Minibinder trials against hagfish gamma-glutamylcyclotransferase

A glutamate that takes hydrogen bonds from the backbone of the binder's tail marks this site on gamma-glutamylcyclotransferase from Myxinidae, the hagfishes. The target sequence may represent a single domain of the protein. All structures and outcomes here were computed from models of the complex, and none was measured.

Target sequence: MAAENTFLYFAFGSNLLRERLQMTCPSAYKVAIGRIKDYCLGFSSFSGTRNQWNGGTATILSSAGVEVWGVVWCISNNEEECLNIQEGVHKGQYSMVEVAVELDKSEPTILHCKSFKMNHFEPSYPSPQYAKVLLLGAERNALPPHYLHTLQSIKTNGSKAPVPIWDKLQSILRQSNPTTAP

Starting binder, 65 residues: MRSMEEQVRELIERNIESYDPYELLQLLMRRLKKKGASPETVREYLYLFFDIFEEMIGRSLYFFV

This is the structural model for those sequences.
Amino acid sequence: MAAENTFLYFAFGSNLLRERLQMTCPSAYKVAIGRIKDYCLGFSSFSGTRNQWNGGTATILSSAGVEVWGVVWCISNNEEECLNIQEGVHKGQYSMVEVAVELDKSEPTILHCKSFKMNHFEPSYPSPQYAKVLLLGAERNALPPHYLHTLQSIKTNGSKAPVPIWDKLQSILRQSNPTTAP
Amino acid sequence: MRSMEEQVRELIERNIESYDPYELLQLLMRRLKKKGASPETVREYLYLFFDIFEEMIGRSLYFFV
């Protein structure tokens, strides 16, 4: 279970990538991968508020017989309010929800985790950069191959506009894996 | 005496060339912790930070699910 003075967060979007999540929540560490049943992944916008991604961002939608895979993170309680504010909970963009996450472990375990669900679904394609971060996070956390296949087919809006958070992430990722040529 | 709004504006103006927005957010959080700010005060500064950043820079820090 979570360490004392922490909470569990199930991520299924850009926060699948550790380096992305740690920009907001530096204390975050991985507990497990898992799935939530009877949901599907969707991409949506919220009119009146722009985001850095230049496109729709992930949400979960009720969908019988479908599942969403993601990562369960453990995060210090003192970072919870910043996460909520970043997700626009106070502005009504996303609501905090509790989800039952079935872990991908040899012994079946269900953890009840905090997650986010967009209040209004207005279908909108994600930007190529958002989709890349999502897929990279999924790949790095070894989400199941059949799920990775579905993520690879996500359609995007094709935007070529700069996404500063993507540029920052690329810089961070290069620093964690530097290469020196002879 | 500077208001909370003025403090946030100054933080952004002084540091935007040296730090990305999320580094500025963590800088703010560290300063508030050092001052022993109450949870209510922290929340108020955070609301201001997100709103003022969008106003000054023209890009939102929201919606990173």

In the starting model, the binder's second and third helices lay against a largely helical target surface that included M23, C82, I85 and K168. Its C-terminal loop ran past target R50 to Q52 and ended beside the glutamate, E87. A script chose the replacements, all in the binder, and applied them to the template, meaning the best design so far.

Trial 1. The replacement was Q26->F, in the second helix, where the glutamine hydrogen-bonded to the backbone of target M23 and T24 and rested against target P26. The variant was expected to be a weaker binder and was dropped. Its placement on the target was too uncertain to describe new contacts. A phenyl ring cannot replace an amide's hydrogen bonds, which probably accounted for the loss.

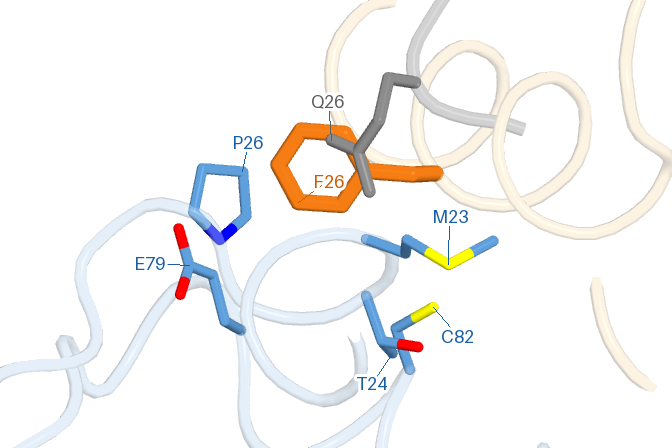
Q26->F near target M23, T24 and P26, with the old side chain in gray, the new one in orange and target residues in blue. Here and below, any dashes link polar atoms that lie close in one sampled model; the text follows the consensus of the predictions, so the two can differ.

Trial 2. F63->A and V65->I were made together in the tail. F63 only grazed target N51, W53, T57, Q86 and E87, while V65 sat against target F12, E87, Y94 and F116. Predicted binding was about the same, and the template stayed. The backbone of A63 hydrogen-bonded to target R20, and I65 kept the valine's packing partners. The large ring at 63 appeared to be dispensable.

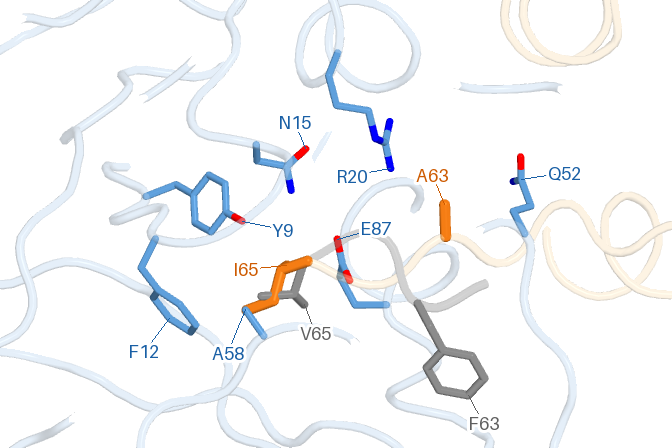
F63->A and V65->I, with target F12, R20, Q52, A58 and E87.

Trial 3. Y22->S in the second helix was paired with Y62->F in the tail. Y22 lay against target M23 and I165; Y62 contacted target Q86, G88, H90 and K91 and hydrogen-bonded to H90. The pair was computed to be unfavorable and was discarded. No reliable binding geometry emerged. Serine gave up a broad nonpolar surface and phenylalanine gave up a hydroxyl, so either could have been responsible.

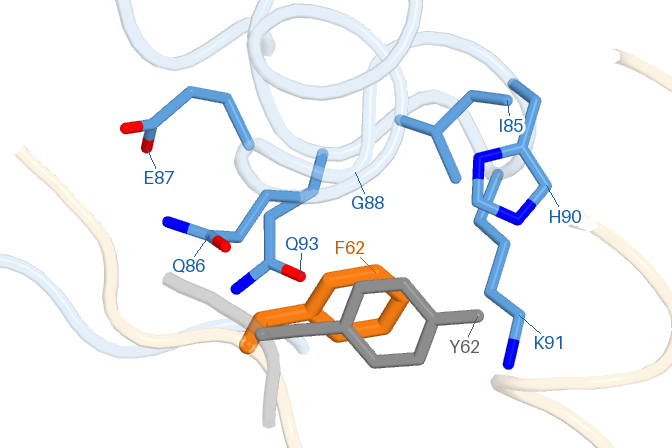
Y62->F beside target Q86, G88, H90 and K91.

Trial 4. Q26->E altered the amide bonded to the backbone of target M23 and T24, and R43->Q altered a third-helix arginine that formed a salt bridge with target E81. A weaker binder was expected, so neither was kept. The model did not settle on a dependable arrangement. Glutamate cannot normally donate hydrogen bonds to backbone carbonyls, an explanation that also fitted Q26->F, although the lost charge at 43 may have contributed.

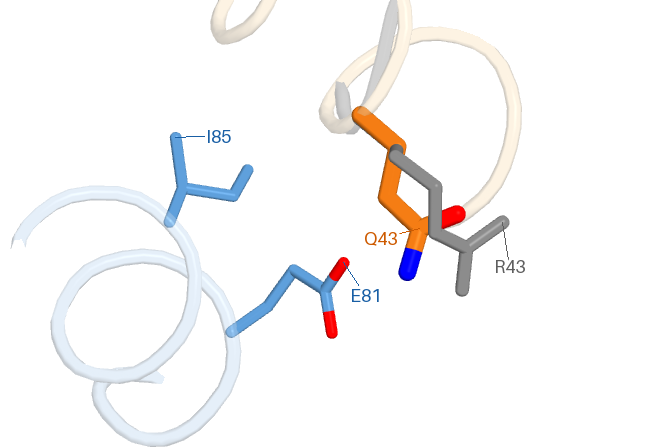
R43->Q near target E81 and I85, with the variant laid onto the template's pose.

Trial 5. R43->Y was combined with S60->H. The arginine paired with target E81, and the serine, in the tail, touched target N51 and hydrogen-bonded to R50 and Q52 on the same loop. The combination was computed to be unfavorable, and the template was retained. The variant could not be positioned with confidence. Loss of the salt bridge and crowding by histidine were both plausible causes.

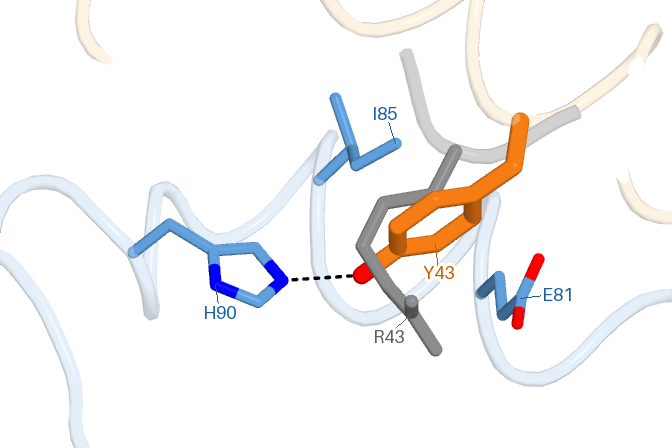
R43->Y with target E81, I85 and H90.

Trial 6. F63->G removed the ring that brushed target N51, W53, T57, Q86 and E87. This design was expected to be a stronger binder and became the template. The backbone of G63 hydrogen-bonded to target T57 and to the backbone of target Q86. Elsewhere, binder S60 lost its bonds to target R50 and Q52, binder V65 lost its bond to target Y130, and binder R59 moved against target Q52 and the like-charged R50. Since alanine had brought no gain in trial 2, glycine's extra backbone freedom or closer approach probably mattered more than simply removing the ring.

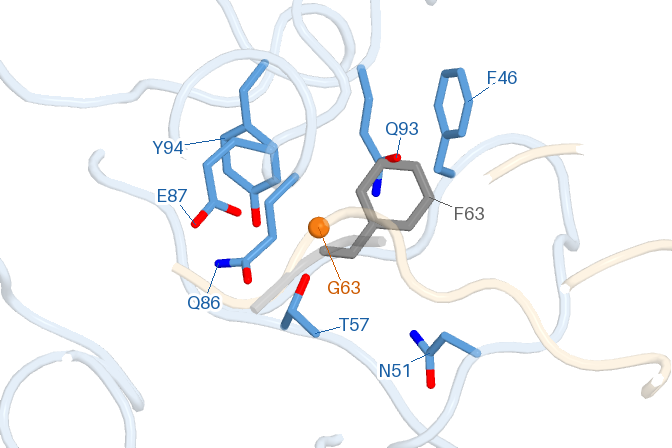
F63->G among target N51, T57, Q86, E87 and Y94.

Trial 7. R43->K exchanged one basic residue for another at the salt bridge with target E81. The computed effect was neutral, and arginine stayed. K43 still leaned on E81 but formed no salt bridge, suggesting that this ion pair contributed little in itself.

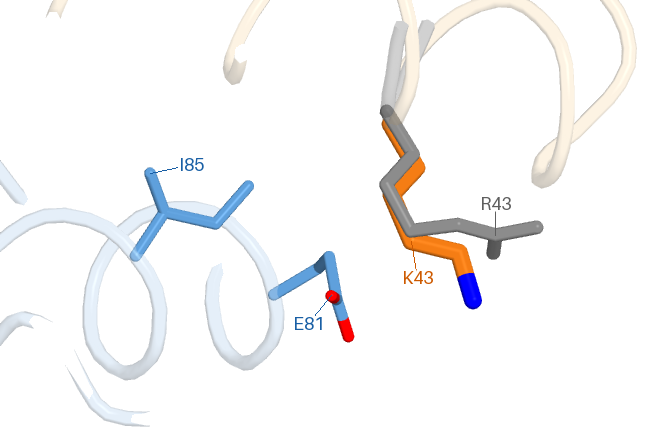
R43->K next to target E81 and I85.

Trial 8. R43->K, opposite target E81, was joined by V65->I. In this template the valine touched target F12, E87 and Y94, with backbone bonds to target G13, S14, N15 and E87. The variant was expected to bind about as well as the template and was set aside. K43 again touched E81 without a salt bridge. I65 additionally reached target A58 and F116 and bonded to target Y130, but the bonds to G13 and N15 disappeared, as did binder F64's bond to Y130 and binder Q26's contact with target P26. Gains and losses may have cancelled.

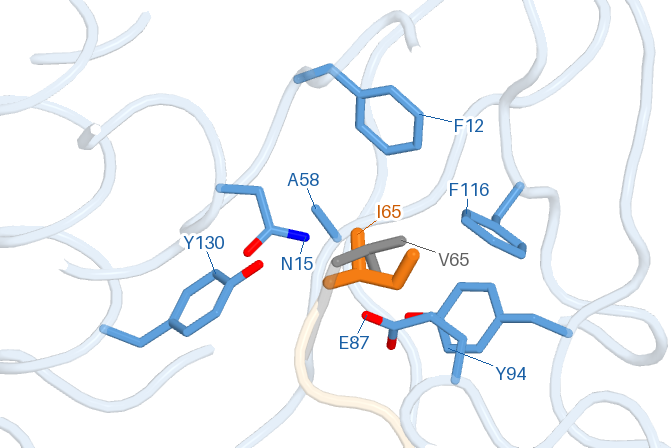
V65->I surrounded by target F12, A58, E87, Y94, F116 and Y130.

Trial 9. The replacements were E23->I, at a second-helix salt bridge with target K168, and L46->I, where the third helix covered target C82 and I85. Together they were computed to be unfavorable and were not adopted. I23 hardly reached K168, and binder D20 lost its own salt bridge to that lysine. I46 kept I85 but lost C82, while binder Y22 gained contact with target Q86. The lost charge pairing, the poorer reach of isoleucine at 46, or both could explain the result.

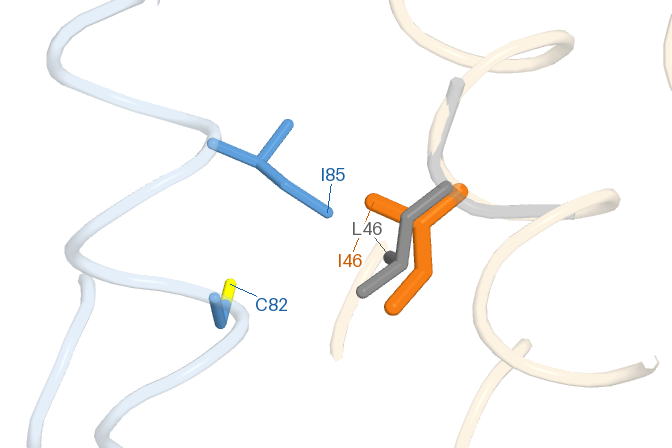
L46->I facing target C82 and I85.

Trial 10. R43->Y and F50->W both fell in the third helix, where the arginine met target E81 and the phenylalanine pressed on target I85 and Q86. The variant was expected to be a much weaker binder and was abandoned. Its position on the target was unresolved. Two bulky rings may have been too much for these closely apposed helices, but their effects could not be separated.

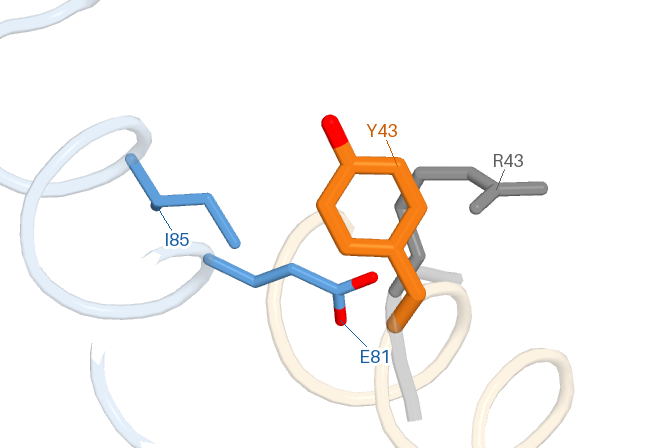
R43->Y beside target E81 and I85.

Trial 11. F64->S and V65->I changed the end of the tail. F64 lay against target Q52, W53, Q86 and I165, with backbone bonds to target S14, E87 and Y130; V65 touched target F12, E87 and Y94. The pair was computed to be strongly favorable, and the variant became the template. The hydroxyl of S64 hydrogen-bonded to target R20 and Q86, and its backbone to target S14, W53 and E87. I65 nestled against target A58, E87, Y94 and F116, while binder S60 lost contact with target N51. A small polar residue seemed to suit the polar groups around position 64. V65->I had brought no gain in earlier combinations, which pointed toward the serine, but serine was not tested alone and the two may have cooperated.

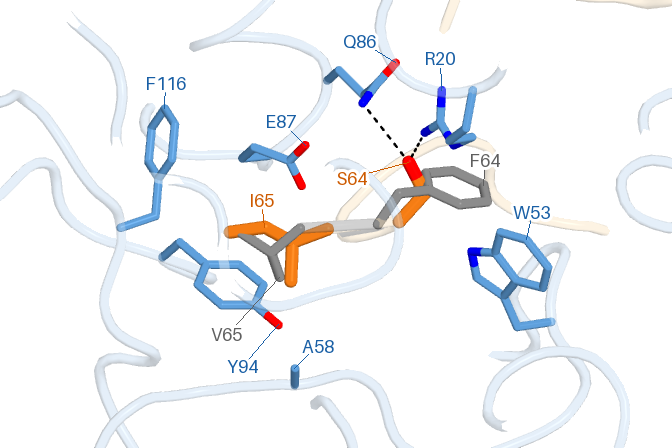
F64->S and V65->I with target R20, W53, Q86, E87, Y94 and F116.

Trial 12. Y47->I in the third helix accompanied R59->P in the tail. Y47 covered target I85 and H90. R59 lay against target R50 and Q52, close to the former's positive charge, and hydrogen-bonded to target N51 and N54. A stronger binder was expected, and both replacements were carried forward. I47 kept the tyrosine's partners, while P59 fitted along target R50, N51 and Q52, its backbone bonded to Q52. Binder I65 gained target T57, and binder D51 lost its salt bridge with target K91. Relief of charge repulsion was a plausible reason, though neither replacement was isolated.

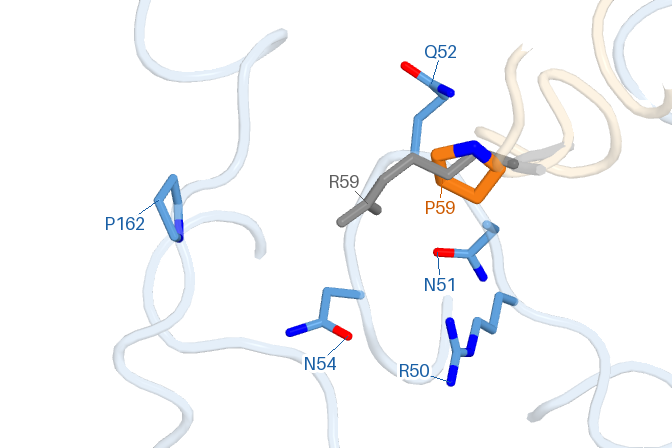
R59->P along target R50, N51, Q52 and N54.

Trial 13. R43->K, at the salt bridge with target E81, was made with P59->Y, against target R50, N51 and Q52. Their computed effect was negligible, leaving the template in place. K43 kept the salt bridge and also touched target I85. Y59 preserved the packing but not the backbone bond to Q52. Binder Y22 gained contact with target R20 and a hydrogen bond to Q52, possibly in compensation, and binder I65 exchanged target T57 for F12.

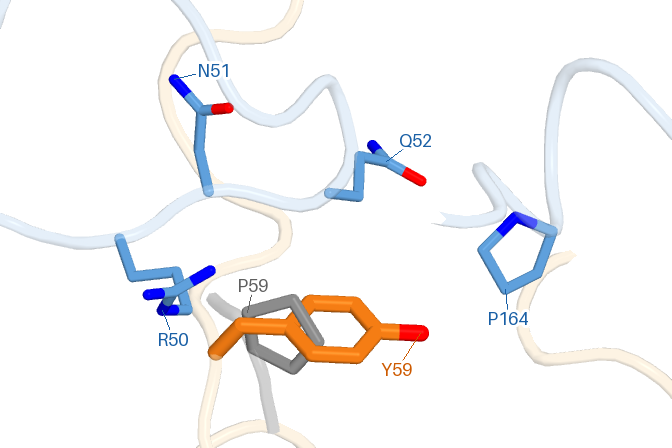
P59->Y with target R50, N51, Q52 and P164.

Trial 14. P39->K changed a third-helix residue with no persistent target contact. The variant was expected to be neither stronger nor weaker as a binder and was not kept. The lysine also stayed clear of the target, which probably explained the indifference.

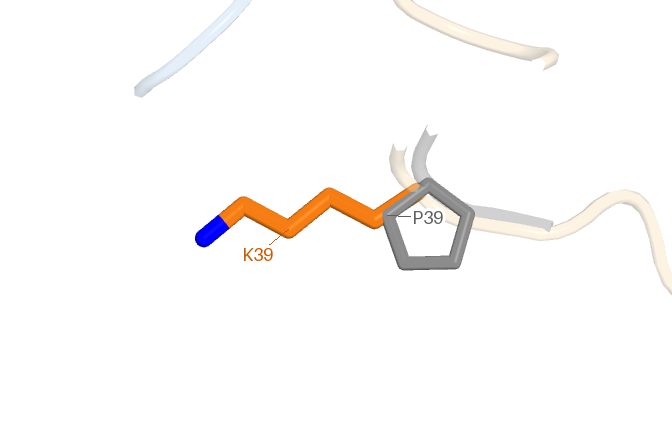
P39->K, with no target residue close enough to be drawn.

Trial 15. P59->Y was made alone, at the proline lying along target R50, N51 and Q52. It was computed to be neutral, so proline remained. Y59 touched the same residues, and binder Y22 and I65 shifted as in trial 13. Proline's rigidity therefore seemed unnecessary; what both residues offered was an uncharged surface beside target R50.

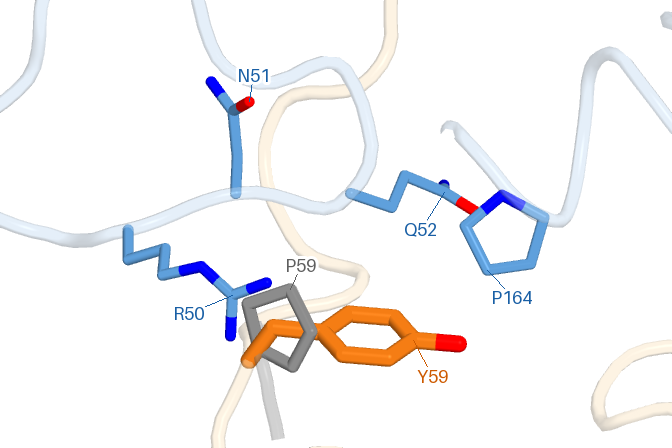
P59->Y against target R50, N51 and Q52.

Trial 16. A37->V, at a loop position with no lasting target contact, was combined with P59->Y beside target R50 to Q52. Expected binding hardly moved, and the template stood. V37 remained out of contact and the other changes repeated those of trial 15, so the valine apparently added nothing.

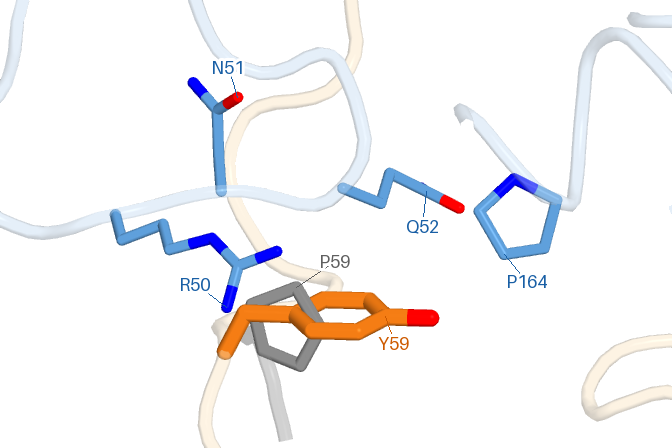
P59->Y near target R50, N51, Q52 and P164.

Trial 17. R43->K was applied alone, where the arginine paired with target E81. It was computed to make no appreciable difference and was not adopted. K43 kept both the packing and the salt bridge, so either long basic side chain appeared to serve.

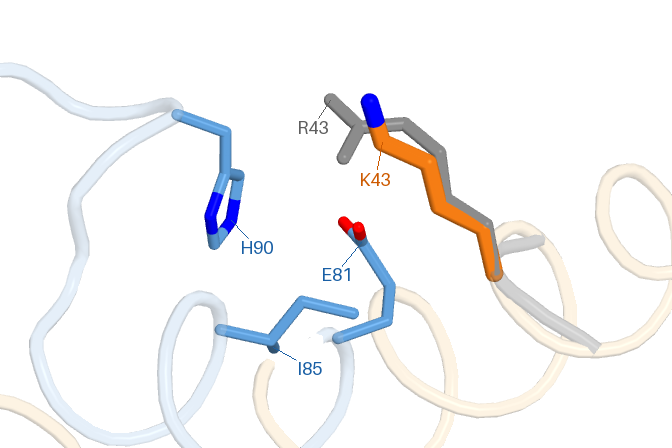
R43->K with target E81, I85 and H90.

The best design came from trial 12 and carried Y47->I, R59->P, F63->G, F64->S and V65->I. It was expected to be a much stronger binder than the starting design, and its interface was modelled with confidence.

Final binder: MRSMEEQVRELIERNIESYDPYELLQLLMRRLKKKGASPETVREYLILFFDIFEEMIGPSLYGSI

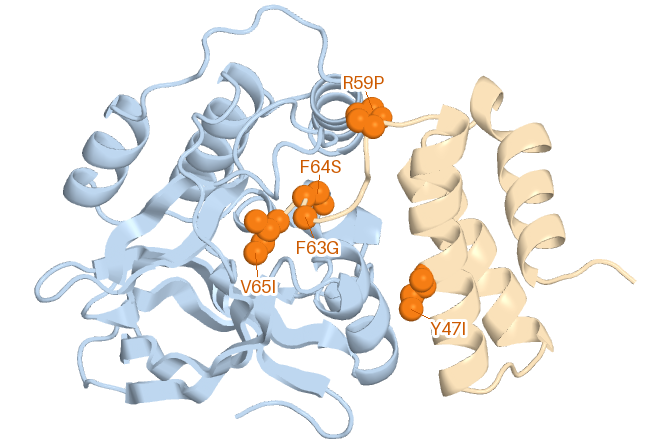
The whole final complex, with the target in pale blue, the binder in pale orange and the side chains that differ from the start as orange spheres.

For this target, the predictions favored a tail whose backbone could hydrogen-bond to target S14, W53, T57, Q86 and E87. That meant glycine at binder position 63, a small hydroxyl-bearing residue at 64 toward target R20 and Q86, and a branched nonpolar residue at 65 against target Y94 and F116, with aromatic bulk best avoided at 63 and 64. Beside target R50 they favored an uncharged residue at binder 59, proline or tyrosine alike.

On the helices, the predictions favored keeping binder Q26 for the backbone of target M23 and T24, acidic D20 and E23 for target K168, and nonpolar L46, I47 and F50 over target I85. Arginine or lysine served at binder 43 opposite target E81. The binder's Y22, against target M23 and I165, and Y62, against target H90, also seemed worth preserving. Phenylalanine at binder 26 was disfavored on its own. Glutamate there, a neutral residue at 43, histidine at 60, tryptophan at 50, and the replacements tried at 22, 23, 46 and 62 were disfavored only in pairs, so the case for avoiding each was less certain.